The target was the YokE-like PH domain-containing protein from Actinomycetes.

Target sequence: MPVPRPLRERCREFLGIDGEIRYIFPALAFGGGAGFIFVVTDDQVAVISTGAMSRGTPRSVWGSYPRGTRIGPVETGVGASFEFGGAVFELDDEYVPVVNAADAEIFARDSLPRDPLPDL

Starting nanobody, numbered sequentially rather than by an antibody scheme: EVQLVESGGGLVQPGGSLTLSCAASGSDFRLYNMAWYRQAPGKKRELVAGIDTQGDAFYMDSVKGRFTISRDNAKNSVYLQMNSLRAEDTAVYYCAAVLNLTSFSELYWGQGTLVTVSS

Structure prediction before any mutation:
């Protein structure tokens, strides 16, 4: 069988994106039966349906939201989840840092400058 | 802005069938991804089935083979055929629409219709 192209490049082609994909992660709708891919660019948060597979082939654009849209907070415990666009999404723990990084990037523009490193 | 009205809920015995309908008005229905969600008492709302603007459908695992989502763009309607109903399917069912214009998406919800599966 041919080797599948990386998910990142399949999503870029599907969305017609010229710019950089800053963050990308798969998620499931609450209940586990519907797969989605979140694609974060400089301009937007795109939510792409993959049907029943969380890391499957893109099928449709489910929604697109301004980049300033917060994705988290991610609730942890028995599993990682977040609420977005009126639905609860579940994700593998390995992607929690990706969501946190995407959200932190939004707030970085409001961060105070840091002092020089103190230890030398 | 789209308005969504669900209908077809009711009381049904286990193993029975119901068809839910969701009528849309106020906008070009062909532009919307449509979904059915449900919420049982004390539980989080969950995505049950979805159908995109191209008519591709997907389902949560527990309803595959029992439920069928469809859309009729001429009637501005989306349907959920529910067969082989079980007690765990008891919930308020919500129609939802996501408008995908050339800009950013807007999410719309119906008021819900109650489905009770009980002997």
């Amino acid at each position: 069988m041919p080797v599948p192209r990386p998910l990142r490049e399949r999503c870029r082609e599907f969305l017609g994106i010229d710019g950089e994909i800053r963050y990308i992660f798969p998620a499931l709708a609450f209940g586990g039966g519907a797969g989605f891919i979140f694609v974060v660019t400089d301009d937007q948060v795109a939510v792409i349906s993959t049907g029943a597979m969380s890391r499957g082939t893109p099928r449709s654009v489910w929604g697109s939201y301004p980049r300033g849209t917060r994705i988290g907070p991610v609730e942890t415990g028995v599993g990682a989840s977040f609420e977005f666009g009126g639905a609860v999404f579940e994700l593998d723990d390995e992607y929690v840092p990706v969501v946190n990084a995407a959200d932190a990037e939004i707030f970085a523009r409001d961060s105070l400058p840091r002092d020089p490193l103190p230890d030398l | 802005e789209v308005q969504l009205v669900e209908s077809g809920g009711g009381l049904v015995q286990p193993g029975g069938s119901l068809t839910l309908s969701c009528a849309a008005s106020g906008s070009d229905f062909r532009l919307y991804n449509m979904a059915w969600y449900r919420q049982a008492p004390g539980k989080k709302r969950e995505l049950v089935a979805g159908i995109d603007t191209q008519g591709d459908a997907f389902y949560m695992d527990s309803v595959k083979g029992r439920f069928t989502i469809s859309r009729d763009n001429a009637k501005n309607s989306v349907y959920l055929q529910m067969n082989s109903l079980r007690a765990e399917d008891t919930a308020v069912y919500y129609c939802a629409a996501v408008l995908n214009l050339t800009s950013f998406s807007e999410l719309y919800w119906g008021q819900g219709t109650l489905v009770t599966v009980s002997s």

None of these binders was made or assayed, so every structure and every effect on binding is a prediction.

The first mutant was F58->D in the binder's CDR2, where the phenylalanine had rested against target A34, G51 and W62. Computed binding went down, and the starting design remained the template. The mutant could not be placed on the target with confidence. Probably the small, charged side chain gave up nonpolar contact without finding enough in return in this template.

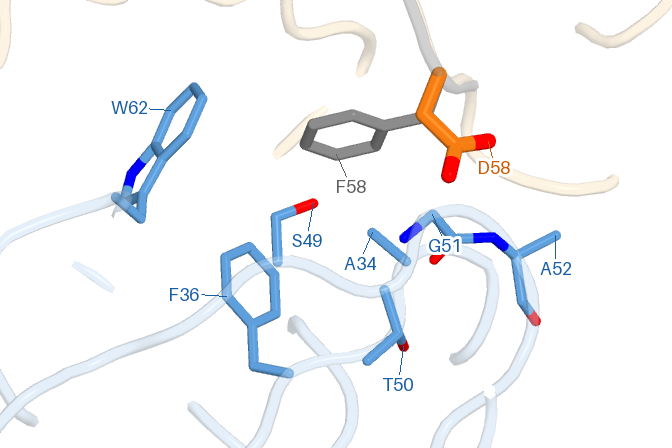
F58->D overlaid on the template's pose, with the old side chain gray, the new one orange and target residues, including A34, G51 and W62, blue. Each close-up shows one of several predicted models, with close polar atoms joined by dashes; a bond that most other predictions lack is treated as absent in the text.

S105->V changed a CDR3 serine that lay along target G63, S64 and Y65, hydrogen-bonding to the backbone of S64 through both its own backbone and its hydroxyl. The modelled interaction got much weaker. No reliable pose emerged, but valine lacks the hydroxyl, and its branched side chain may have crowded the close pairing with the target strand.

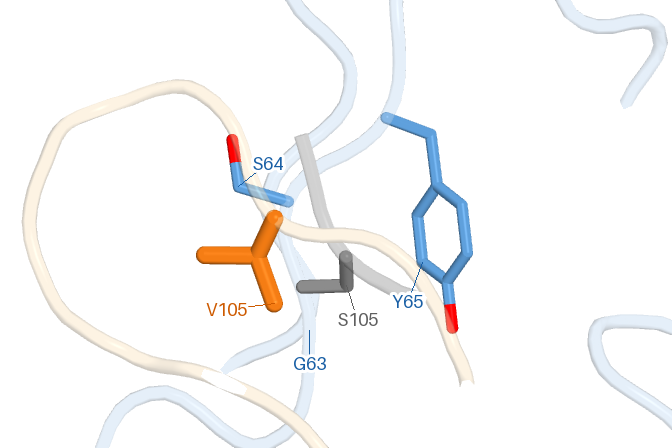
S105->V beside target G63, S64 and Y65.

In CDR1, M34->F replaced a methionine that only grazed target W62. The mutant ranked about level with the template and was not kept. Phenylalanine made similarly marginal contact, consistent with a position that usually faces the nanobody's core. A backbone hydrogen bond appeared between binder D61 and target G32, without evident benefit.

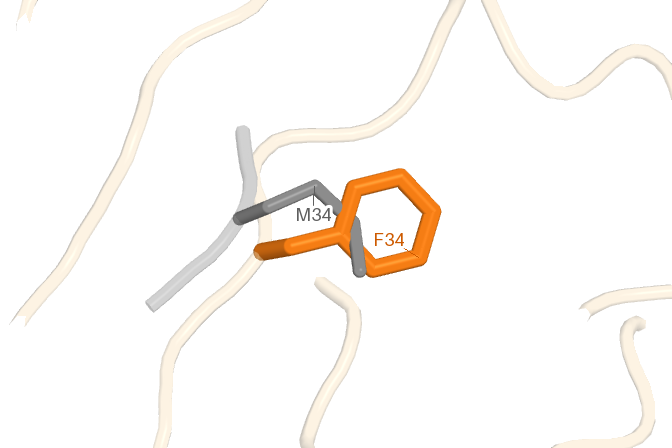
M34->F, with no target residue near enough to be drawn.

Binder D52, in CDR2, formed a hydrogen bond with target S60 before the mutation D52->L. This change was expected to reduce affinity sharply. The binding geometry became uncertain, plausibly because leucine put a bulkier, nonpolar group against a serine hydroxyl to which it could not bond.

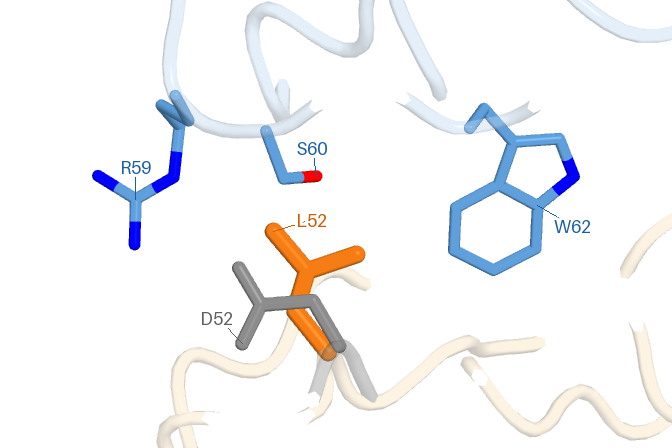
D52->L overlaid on the template's pose, near target R59, S60 and W62.

Q54->D altered a CDR2 residue that had no consistent contact with the target. Computed binding went up, and the mutant became the template. The aspartate found no steady partner either, although binder D61 gained a backbone hydrogen bond with target G32. That bond had also appeared with M34->F, to no advantage, so the contacts did not explain the gain. An effect on loop shape or overall charge was possible.

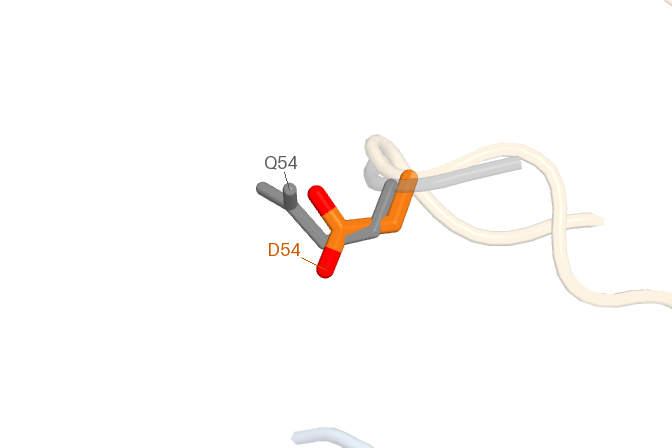
Q54->D, with no target residue within drawing range.

F58->D was then made on the template carrying D54, where the ring touched target A34, F36 and W62. The mutant ranked far lower and was dropped. It again lacked a dependable pose, suggesting that this template also relied on the ring's contact with the target's aromatic side chains.

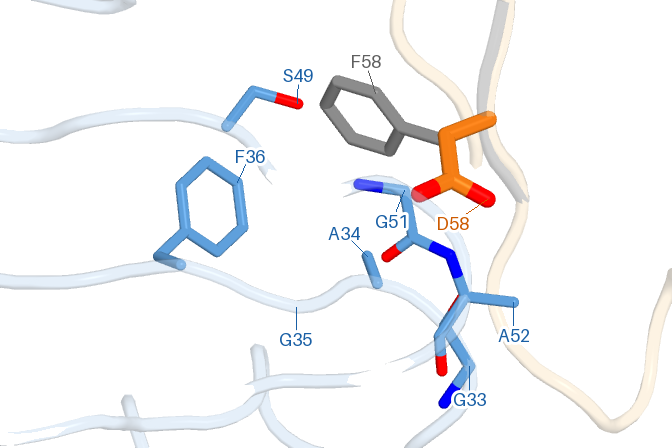
F58->D superimposed on the template's pose, with target residues including A34, F36 and G51.

F104->Y added a hydroxyl to a CDR3 ring nestled among target Q44, S64, Y65 and P66. It was expected to hurt binding badly. Of those partners, the tyrosine retained only P66. The site seemed to have no room or suitable partner for the hydroxyl, so that the ring shifted out of its seat.

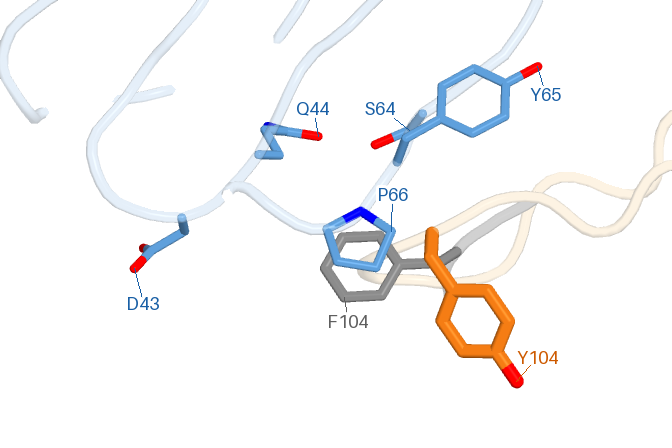
F104->Y among target D43, Q44, S64, Y65 and P66.

Further along CDR3, L107->P replaced a leucine that leaned on target G85. The modelled interaction got stronger, and P107 joined D54 in the template. The proline itself only brushed target Y65 and G85, but contacts shifted elsewhere: binder F58 met target G51, binder V98 met target W62, and binder N100 met target S60. In exchange, the hydrogen bonds from binder N33 to the target W62 backbone and from binder D52 to target S60 disappeared, as did the contact of binder S105 with target G63. Proline restricts the backbone, so it may have held CDR3 in a shape that seated the whole binding face better.

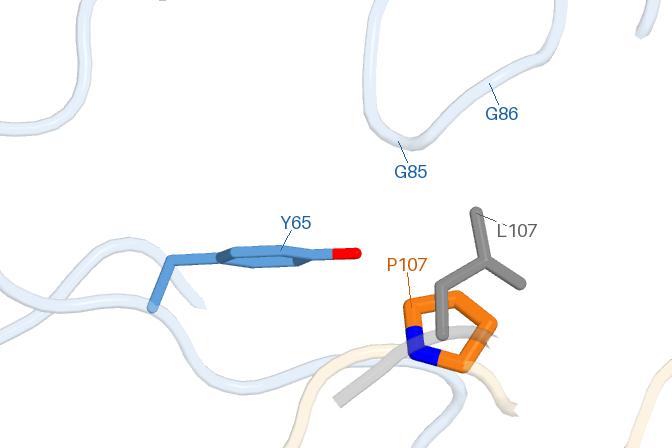
L107->P near target Y65, G85 and G86.

N33->L exchanged a CDR1 asparagine that hydrogen-bonded to the backbone of target V61 and lay against W62. Computed binding fell steeply, and no convincing complex was obtained. Leucine is close to asparagine in size but has no polar group, so the loss of that hydrogen bond was the likely cause.

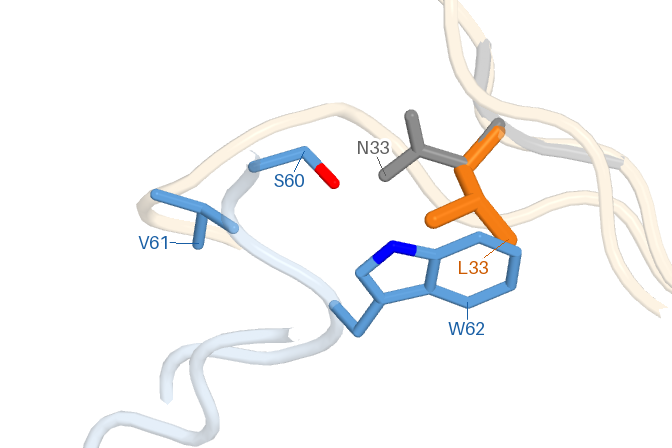
N33->L overlaid on the template's pose, beside target S60, V61 and W62.

With F58->Y, a hydroxyl was added to the binder ring that now contacted target A34, F36, G51 and W62. A large reduction in affinity was predicted. The tyrosine still reached A34, G51 and W62 but no longer F36, and binder D52 lost touch with target S60. Accommodating the hydroxyl may have displaced the ring and the neighbouring part of CDR2.

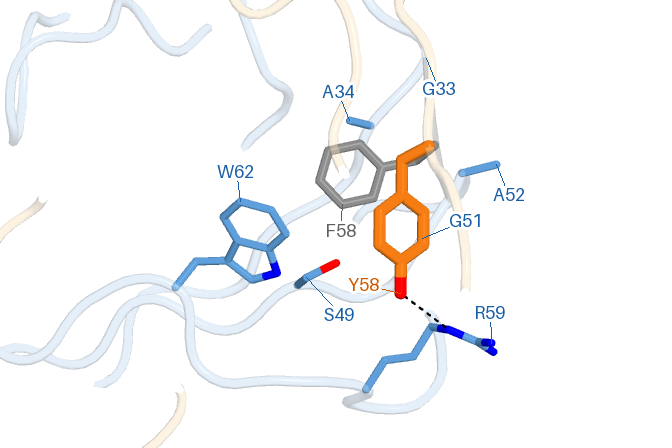
F58->Y with target residues including A34, G51, R59 and W62.

M34->V put a shorter, branched residue in place of the binder methionine at the fringe of target W62. This mutant ranked lower than the template. Valine remained just as peripheral, but CDR3 loosened: binder N100 left target S60, and target S64 lost both its hydrogen bond with the binder T102 backbone and its contact with binder F104. Since the larger phenylalanine had been tolerated, valine may have underfilled the core that supports the loops.

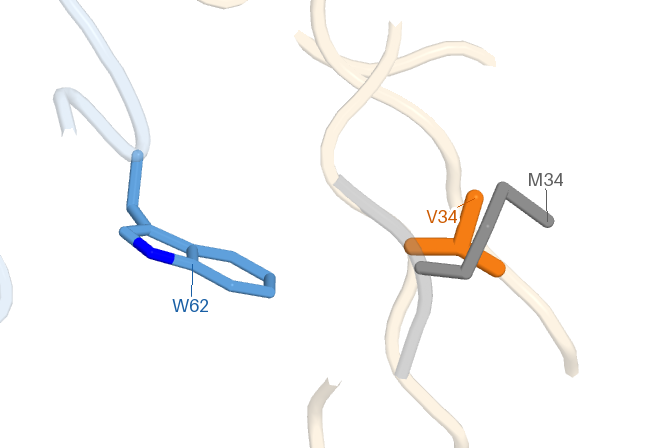
M34->V and target W62.

The mutation N33->D swapped amide for carboxylate at the binder position that bonded to the target V61 backbone and touched W62. The modelled interaction became far weaker, with no trustworthy pose. Aspartate has nearly the shape of asparagine but normally cannot donate a side-chain hydrogen bond. Together with the leucine result, this suggested that the target backbone needed a donor here, and burying a charge may have added to the cost.

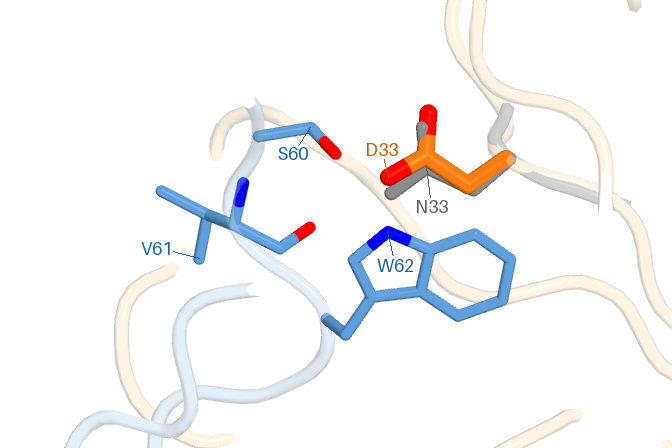
N33->D superimposed on the template's pose, next to target S60, V61 and W62.

F58->R introduced a long, positively charged side chain where the binder's ring had covered target A34, F36, G51 and W62. Computed binding went down a long way, and the mutant's placement was unresolved. Arginine probably fitted the largely nonpolar patch poorly, and it may also have been repelled by nearby target R59.

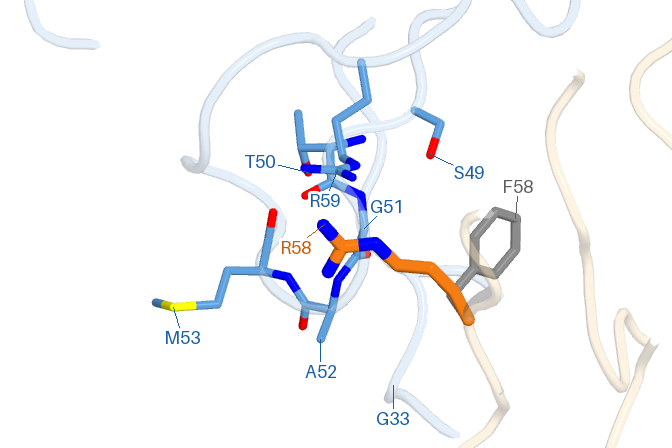
F58->R overlaid on the template's pose, with target residues including G51, A52 and R59.

In CDR3, T102->A trimmed a threonine whose backbone hydrogen-bonded to target S64. Predicted affinity was essentially unchanged, so the threonine stayed. Alanine made only glancing contact with target L15, Q44, V61 and S64. The backbones of binder S103 and F104 bonded to S64 instead, while F104 traded its packing against S64 for target D43. The loop apparently compensated by rearranging.

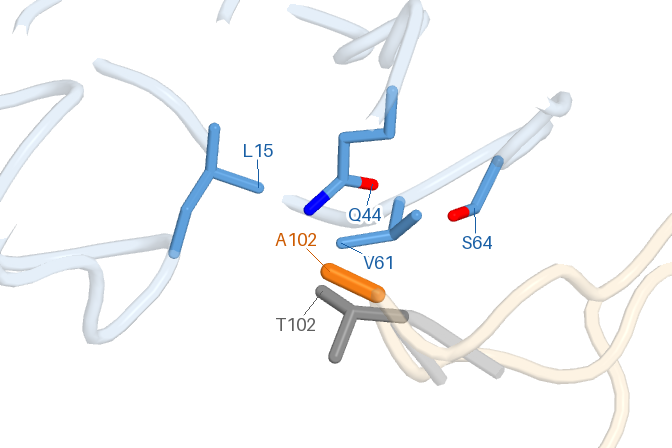
T102->A near target L15, Q44, V61 and S64.

L101->S placed a small polar residue at a CDR3 position where leucine had only skimmed target V61 and S64. The mutation was expected to enhance affinity and was carried forward with D54 and P107. Serine touched the same residues just as lightly, but its binder neighbour T102 now reached L15 in a target helix. Removing a bulky, little-used hydrophobic group may have let the loop settle closer.

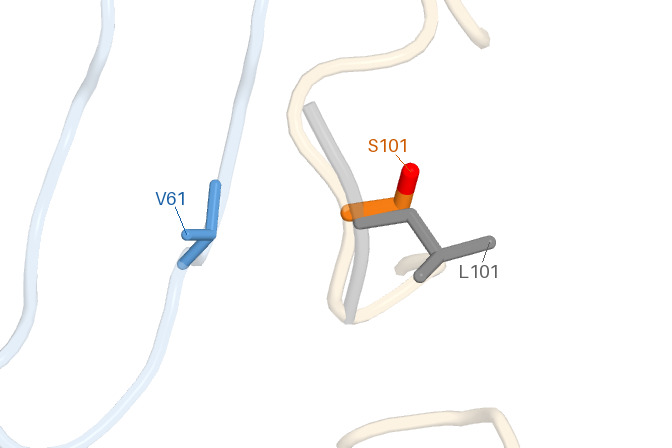
L101->S beside target V61.

On the template containing D54, S101 and P107, F58->D removed the ring that sat against target A34, F36, G51 and W62. Computed binding held about steady, and the template kept its phenylalanine. The aspartate stayed against target A34 and G51, hydrogen-bonded to the A52 backbone and formed a salt bridge with R59. Binder D52 regained its hydrogen bond to target S60, whereas binder D56 lost its own salt bridge with R59 and binder T102 left target L15. The new polar bonds seemed to offset the lost aromatic contacts. Perhaps the altered CDR3 now held the binder steadily enough for them to form, though neither P107 nor S101 could be credited alone.

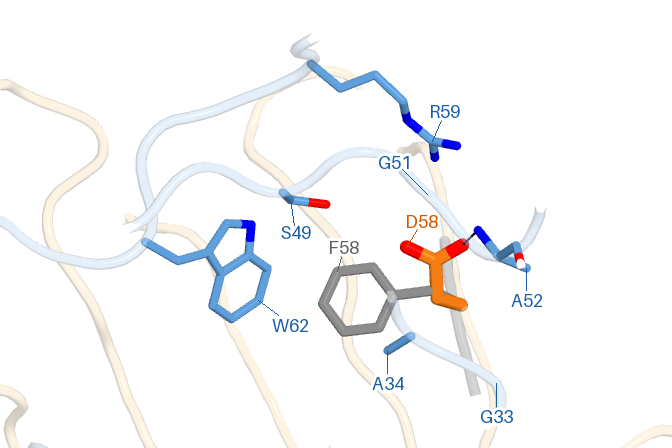
F58->D with target residues including A34, G51, A52 and R59.

N33->W brought a large aromatic group to the binder position that had rested on target W62 and bonded to the V61 backbone. It ranked far below the template, and no well-defined pose was found. Tryptophan can donate a hydrogen bond, but its ring was probably too big to do so from the space asparagine had occupied.

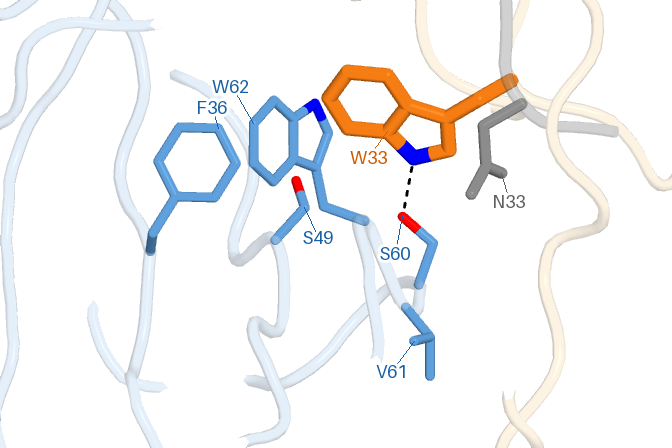
N33->W overlaid on the template's pose, near target F36, S49, S60, V61 and W62.

T102->L enlarged the binder residue that touched target L15 and bonded through its backbone to target S64. The modelled interaction was neither stronger nor weaker, and the mutation was not adopted. Leucine preserved both contacts and added target V61, while framework E46 of the binder parted from target F30. As with alanine, the identity of this side chain appeared to matter little.

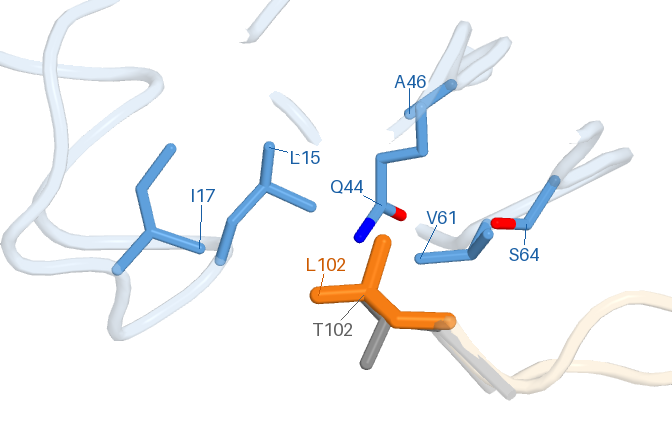
T102->L with target residues including L15, V61 and S64.

S101->H replaced the binder serine that lay just within reach of target V61 and S64. It was expected neither to help nor to hurt, and serine was retained. Histidine made the same faint contacts. Its tolerance suggested that leucine's drawback at this position had been its hydrophobicity or branched shape more than its size.

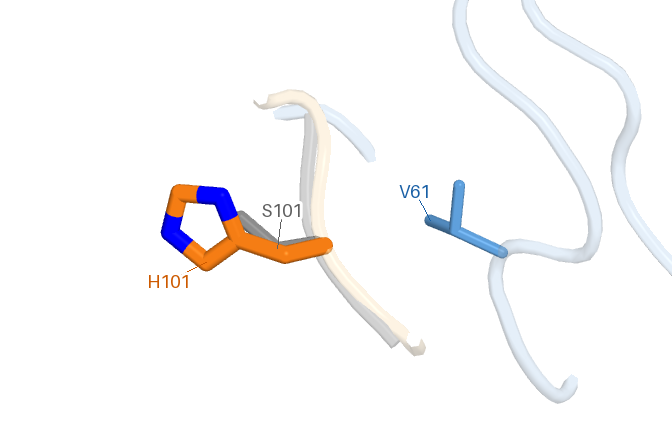
S101->H next to target V61.

The best design overall carried Q54->D + L101->S + L107->P, and it ranked far higher than the starting nanobody in predicted binding.

Its sequence was: EVQLVESGGGLVQPGGSLTLSCAASGSDFRLYNMAWYRQAPGKKRELVAGIDTDGDAFYMDSVKGRFTISRDNAKNSVYLQMNSLRAEDTAVYYCAAVLNSTSFSEPYWGQGTLVTVSS

Its interface was modelled with confidence. Binder N33, A35, F58 and V98 surrounded target W62, binder D52 and N100 lay against target S60, and binder D56 paired with target R59. The nanobody's framework extended the interface, with Y37 on target A87, K44 on target V88, R45 bonded to the target G86 backbone, E46 on target F30, and L47 on target A29 and F36.

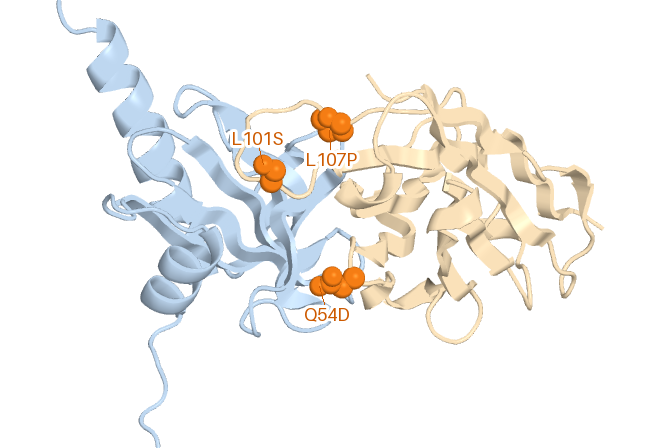
The whole final complex, with the target pale blue, the binder pale orange and the side chains that differ from the start shown as orange spheres.

Taken together, the predictions favored a binder that covered target W62 and followed the strand from S60 to P66 with closely fitted side chains and backbone hydrogen bonds. On the binder, that meant asparagine at 33 to bond with the target V61 backbone, and phenylalanine at 104. It also meant small polar residues, aspartate at 52 and serine at 105, although each was compared only with one hydrophobic replacement in the starting design. Phenylalanine was the dependable choice at 58, where aspartate matched it only in the template carrying all the retained mutations. N100, D56 and the framework contacts were never varied, so their importance remained untested.

The predicted gains came from binder positions with little direct contact: aspartate at 54, a polar residue at 101 and proline at 107. Position 102 accepted smaller and larger side chains, and position 34 favored a large hydrophobic one. The changes to avoid were tyrosine at 58 or 104, arginine at 58, leucine, aspartate or tryptophan at 33, leucine at 52, and valine at 34 or 105.